# A minibinder against the ribosomal silencing factor RsfS

## The starting design and how it sat

The starting design was a helical minibinder of 67 residues, set against the ribosomal silencing factor RsfS from Actinomycetota. All structures and outcomes described here were computed, and none was measured in an experiment.

Target sequence: MRPAPEPVSGAEGAGGLAERIAAIASDRKAEDIRVLEVGDLVGYTDQFVICTGNTERHTKAIHDAIYRELKDEGLMPRRVEGDREARWILMDYLECVIHIFTPEARGYYRLEQLWGEAPARAVD

Starting binder sequence: QEEEEKEEVIEEAEEVMEEAEEKAKKKPAAARLALLAQIVKDAVKDGFLSPKEGRRMLAYIRELINQ

A model of the two together, with the target as the first chain:
Amino acid sequence: MRPAPEPVSGAEGAGGLAERIAAIASDRKAEDIRVLEVGDLVGYTDQFVICTGNTERHTKAIHDAIYRELKDEGLMPRRVEGDREARWILMDYLECVIHIFTPEARGYYRLEQLWGEAPARAVD
Amino acid sequence: QEEEEKEEVIEEAEEVMEEAEEKAKKKPAAARLALLAQIVKDAVKDGFLSPKEGRRMLAYIRELINQ
């Protein structure tokens, strides 16, 4: 038996995958989860999902949950970077790119420049 | 050895930044890839990313520049 992702994600272009990813991250206790509409700003994807794990182990756990649950639904990322050291993990699912940071990485590198004034909503 | 690898990645990041800025002349959104490359450069310089992870992120950025 598999979930019925198409009915739930029938409006996937409007936020289906990003919302799914944000929900997984929330379930794993990620902090400061944001979904940003970046298509007009960055050009290579439609949305960012940005969140924080307290430690490298926590960022890895968030990554692992996202990777596993989406794989079970038949979705694989085009690219995953940073998952070994896990201070900044990037997961590119084409229409959506996930950034998972430790708190130090999130605040230190002024990473908000990546999303500028993109429309954003907090999750959870 | 690590310091030599860092400097190689820093130089590579600067090249990627130039490539992104050139792309931005036609596709202004590509300027954000230059910002991402700058962040990778700083992260490697400060030890937040290893040189190996930095090179992988720069390769990713190059792929985005060229798609």
């Amino acid at each position: 038996m598999r979930p019925a992702p198409e009915p739930v994600s029938g409006a996937e272009g409007a936020g289906g995958l990003a919302e799914r990813i944000a929900a997984i991250a929330s379930d794993r206790k990620a902090e400061d989860i944001r979904v940003l509409e970046v298509g007009d700003l960055v050009g290579y994807t439609d949305q960012f999902v940005i969140c924080t794990g307290n430690t490298e182990r926590h960022t890895k756990a968030i990554h692992d949950a996202i990777y596993r649950e989406l794989k079970d639904e038949g979705l694989m990322p085009r690219r995953v970077e940073g998952d070994r050291e896990a201070r900044w993990i990037l997961m590119d699912y084409l229409e959506c790119v996930i950034h998972i940071f430790t708190p130090e990485a999130r605040g230190y590198y002024r990473l908000e420049q990546l999303w500028g004034e993109a429309p954003a909503r907090a999750v959870d | 050895q690590e310091e030599e690898e860092k400097e190689e990645v820093i130089e590579e990041a600067e090249e990627v930044m130039e490539e992104a800025e050139e792309k931005a002349k036609k596709k202004p959104a590509a300027a954000r890839l230059a910002l991402l490359a700058q962040i990778v450069k700083d992260a490697v310089k400060d030890g937040f990313l290893s040189p190996k992870e930095g090179r992988r992120m720069l390769a990713y950025i190059r792929e985005l520049i060229n798609q």

The binder's helix 2 lay along the target's Val42, Tyr44, Trp88, Tyr108, Tyr109 and Leu114. The loop that followed met the target's Glu85 and Arg87, and helix 3 crossed its strands at Arg79, Glu81, Leu90 and Asp92. Each round changed the binder alone, starting from the best design so far and being compared with it.

## Contacts on helices 2 and 3

Round 1 made Glu53Gly. The glutamate had rested against the target's Gly82 and Glu85 and hydrogen-bonded to the Glu85 backbone, despite the nearby negative charge. The modelled interface deteriorated. Glycine only grazed Glu85, so the lost packing and hydrogen bond, perhaps with a less stable helix, probably outweighed any relief from repulsion.

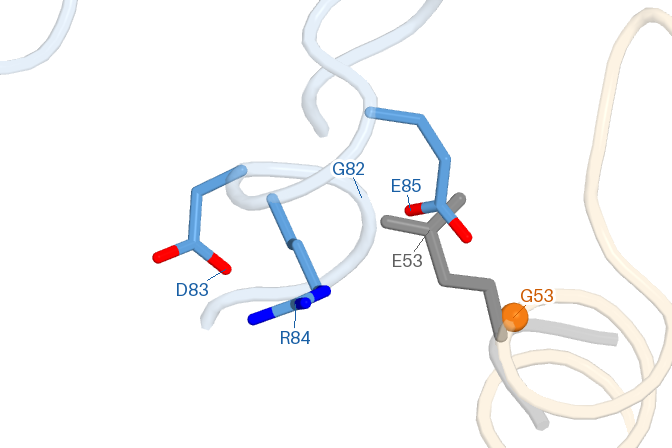
Glu53Gly beside the target's Gly82 and Glu85, with the old side chain in gray, the new one in orange and target residues in blue. Dashes in these pictures mark polar contacts in a single prediction; the text counts only contacts that most of the models share.

Round 2 introduced Glu63Pro, replacing a salt bridge partner of the target's Arg79. The design underperformed badly in silico, and no reliable bound arrangement emerged. Proline removes the charge and also disrupts helical hydrogen bonding, so either could have been responsible.

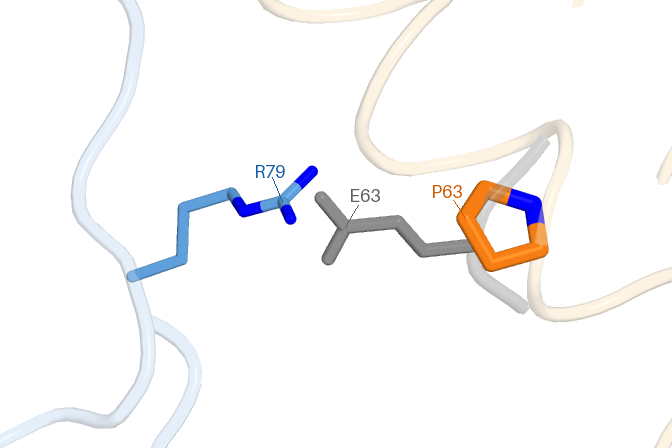
Glu63Pro beside the target's Arg79.

In round 3, Leu33Tyr replaced a leucine that leaned on the target's Tyr44. The modelled interface deteriorated sharply. Tyrosine still met Tyr44, but contacts shifted elsewhere: the binder's Phe48 left the target's Tyr109, and its Glu53 lost the backbone bond to Glu85. The larger ring may have nudged the whole binder out of position.

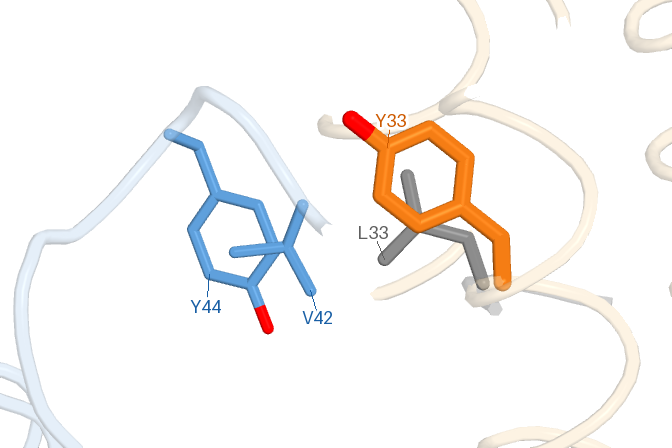
Leu33Tyr near the target's Val42 and Tyr44.

Round 4 tested Tyr60Phe. The tyrosine had lain against the target's Arg79, Leu90 and Asp92, with a hydrogen bond to Asp92. The variant underperformed by a wide margin in silico, leaving its placement uncertain. Since only a hydroxyl was removed, that group's bond to Asp92 was probably an important anchor.

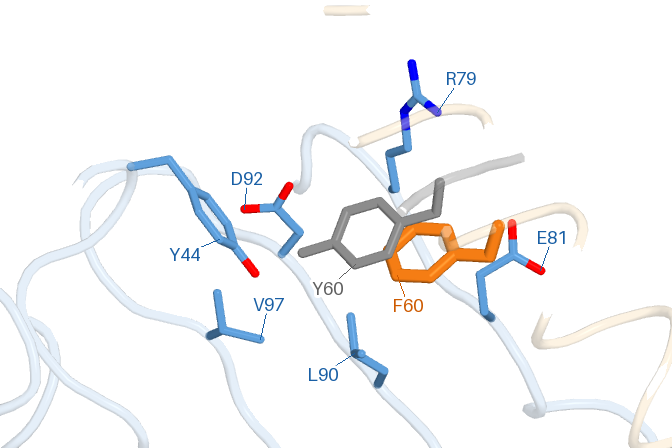
Tyr60Phe among the target's Arg79, Leu90 and Asp92.

## Helix 2 beside the target's Val42

Round 5 made Ala29Tyr, where the alanine had touched the target's Val42. The design underperformed in silico. Tyrosine reached both Val42 and Gly43, while neighbouring contacts along helix 2 rearranged. This close approach may leave too little room for a ring.

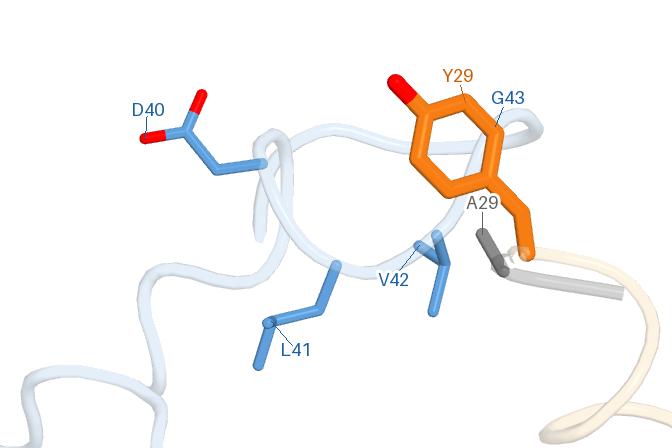
Ala29Tyr beside the target's Val42 and Gly43.

Round 6 replaced the same alanine against Val42 through Ala29Phe. The modelled interface deteriorated severely, with no dependable docking. That fitted a preference for a small residue, though the contacts did not explain why phenylalanine fared worse than tyrosine.

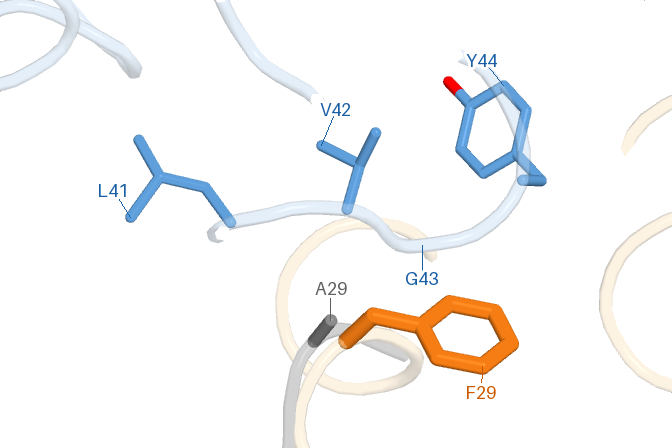
Ala29Phe near the target's Val42, Gly43 and Tyr44.

Round 7 combined Arg32Val + Arg56Lys. Arg32 had lain on the target's Val42 and hydrogen-bonded to its Gln113 backbone, whereas Arg56 only brushed Arg79 and Glu81. Together they underperformed in silico. Valine met Val42 and Trp115, and lysine remained as marginal as the arginine. The missing hydrogen bond was a plausible cost, but neither change was tested alone. The starting design remained the best so far.

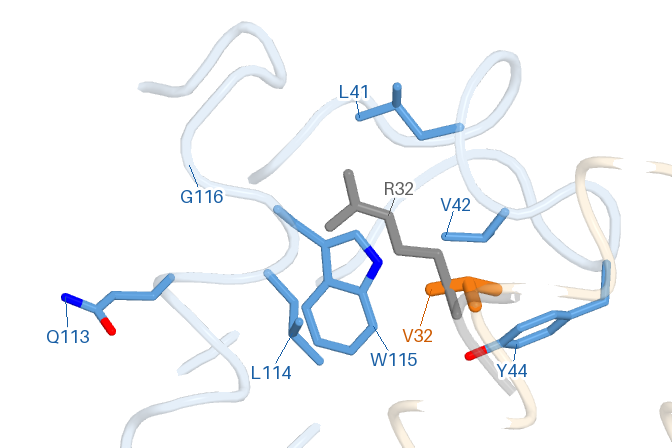
Arg32Val near the target's Val42, Gln113 and Trp115.

## The binder's loop and its flanks

Round 8 made Phe48Met. The ring had sat against the target's Arg87, Glu104, Ala105 and Tyr109, and the residue's backbone had hydrogen-bonded to Arg87. The modelled interface improved, and the change was carried forward. Methionine settled against the target's Tyr108 instead. A flexible hydrophobic chain may suit this spot better than a rigid ring, although the reduced contacts did not themselves explain the gain.

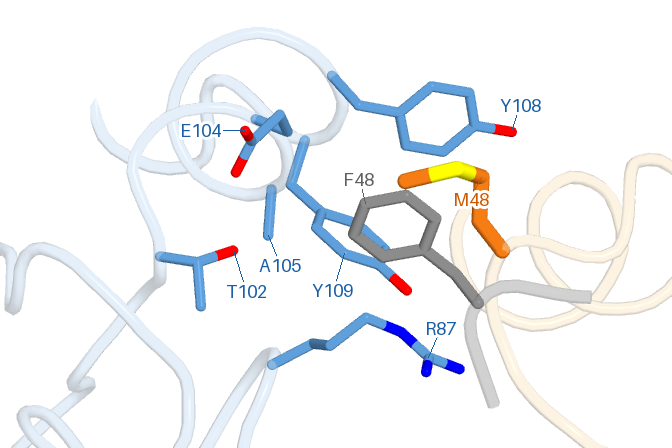
Phe48Met among the target's Arg87, Tyr108 and Tyr109.

Round 9 paired Asp42Glu + Glu53His. In the best design so far, Asp42 hydrogen-bonded through its backbone to the target's Tyr108. Glu53 touched Gly82 and Glu85, bonded to the Gly82 backbone and lay near the like charge of Glu81 and Glu85. The pair underperformed in silico and was dropped. Glu42 rested on Tyr109 without the Tyr108 bond, His53 kept only the Gly82 contacts, and the binder's Gln67 lost its bond to the target's Arg78. Either change could have contributed.

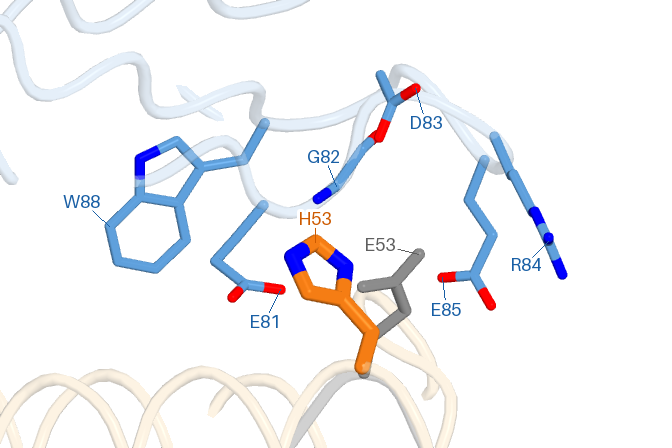
Glu53His beside the target's Glu81, Gly82 and Glu85.

Round 10 tried Glu53Asn, replacing the same glutamate against Gly82 and Glu85. The modelled interface deteriorated greatly, and the binder could not be placed with confidence. Removing the charge again failed to help, perhaps because asparagine is shorter and less suited to a helix.

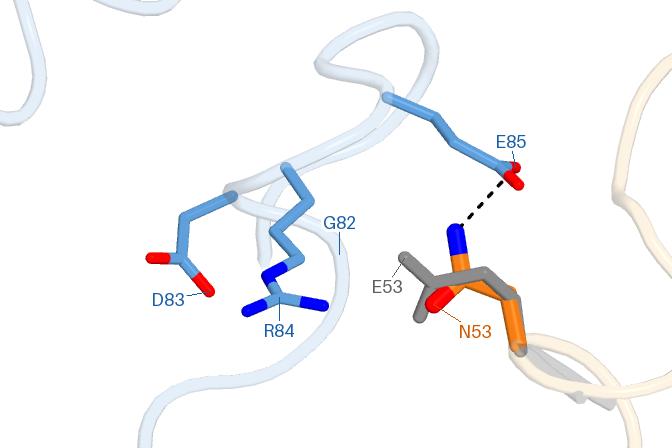
Glu53Asn near the target's Gly82 and Glu85.

## The middle of helix 3

Round 11 introduced Met57Phe, where methionine had contacted the target's Glu81, Trp88 and Leu90. The variant outperformed the best design so far in silico and took its place. Phenylalanine kept those contacts and added Gly82. Its broad face probably covered the hydrophobic surface at Trp88 and Leu90 more fully.

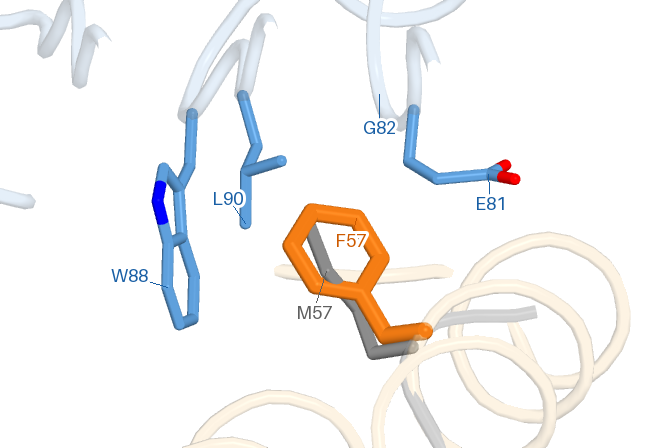
Met57Phe against the target's Glu81, Gly82, Trp88 and Leu90.

Round 12 combined Leu35Glu + Arg56Gly. Leu35, on helix 2, had scarcely reached the target's Leu114. Arg56 had rested on Glu81 and hydrogen-bonded through its backbone to Arg79. The modelled interface improved, and both changes were kept. Glu35 packed against Leu114, and Gly56 retained the Arg79 bond. The binder's Asp42 regained its bond to Tyr108, while its Ile39 left Trp88 and Leu114. The helices may have settled more comfortably, but neither change could be credited alone.

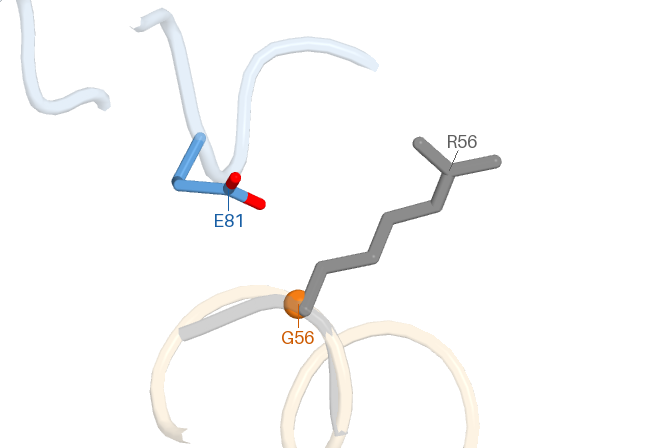
Arg56Gly beside the target's Glu81.

Round 13 made Gly56Tyr, at the glycine whose backbone bonded to the target's Arg79. The design underperformed heavily in silico. Tyrosine only skimmed Arg79 and Glu81, the backbone bond disappeared, and the binder's Arg32 lost a bond to the target's Leu114 backbone. A stiff ring may have obstructed an approach that glycine and the flexible arginine both allowed.

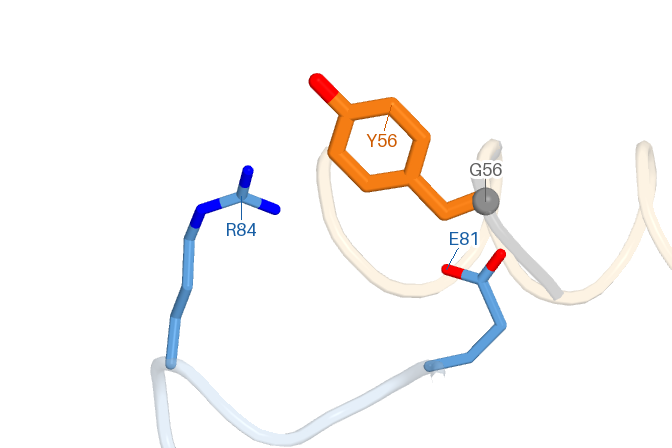
Gly56Tyr near the target's Glu81 and Arg84.

In round 14, Phe57Gly removed the ring lying on the target's Glu81, Gly82, Trp88 and Leu90. The modelled interface deteriorated drastically, and no trustworthy complex was predicted. The order of phenylalanine, methionine and then glycine suggested a need for hydrophobic bulk, although glycine may also have weakened the helix.

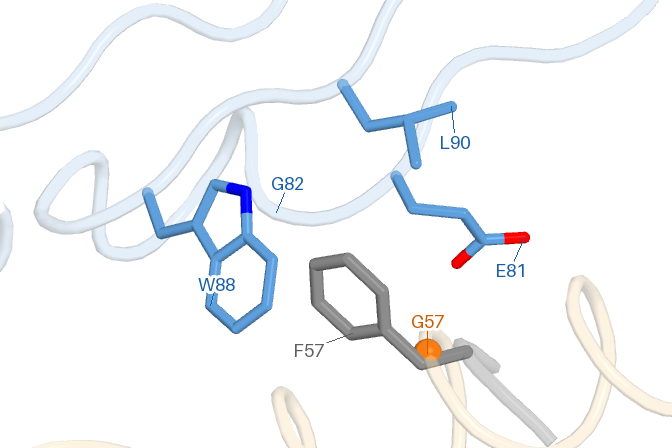
Phe57Gly opposite the target's Trp88 and Leu90.

## The two ends of helix 3

Round 15 tested Leu64Trp, replacing a leucine packed against the target's Tyr44. The variant markedly underperformed in silico. Tryptophan made only glancing contact with Tyr44, Arg78 and Asp92, and the binder's Gln67 lost its bond to Arg78. The indole was probably too large to settle where leucine had.

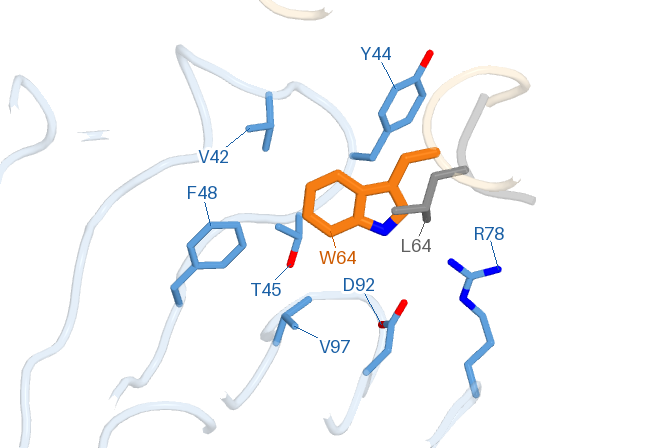
Leu64Trp near the target's Tyr44, Arg78 and Asp92.

Round 16 made Glu53His on its own. The glutamate was touching the target's Gly82 and Glu85 and bonding to the Glu85 backbone. The modelled interface deteriorated steeply. Histidine kept both packing contacts and hydrogen-bonded to Glu85, though no longer to its backbone. These small differences did not account for so large a decline.

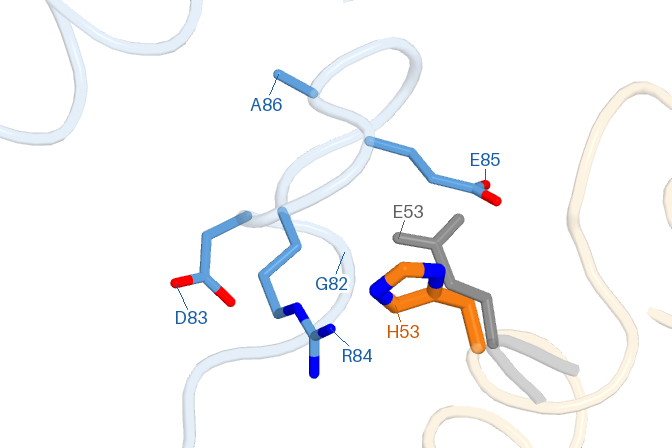
Glu53His beside the target's Gly82 and Glu85.

## The final design

The best design overall came from round 12 and carried Leu35Glu + Phe48Met + Arg56Gly + Met57Phe. It far outperformed the starting design in silico, and its interface was predicted with confidence.

Final binder sequence: QEEEEKEEVIEEAEEVMEEAEEKAKKKPAAARLAELAQIVKDAVKDGMLSPKEGRGFLAYIRELINQ

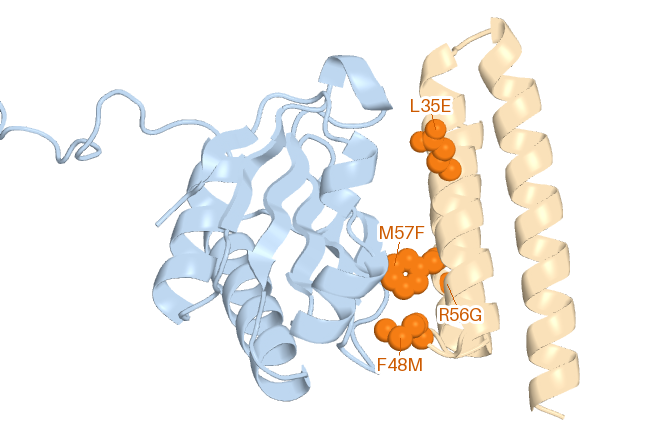
The whole final complex, with the target in pale blue, the binder in pale orange and the side chains that differ from the start as orange spheres.

## What RsfS wants from a binder

The predictions favored a helix 3 anchored by two aromatic residues: Phe57 over the target's Trp88 and Leu90, and Tyr60 with its hydroxyl available to Asp92. Glu53 was preferred to every replacement tried, despite its acidic neighbours. Glu63 paired with the target's Arg79, though proline was the only alternative tested.

Elsewhere, the predictions favored modest or flexible side chains: Ala29 against the target's Val42, Leu33 and Leu64 against Tyr44, and Met48 against Tyr108. Glu35 and Gly56 were supported only as a pair, and the evidence for keeping Arg32 and Asp42 also came from paired changes.

The changes to avoid, on these predictions, were aromatic rings at binder positions 29, 33, 56 and 64, proline in helix 3, and stripping away either the ring at 57 or the hydroxyl at 60.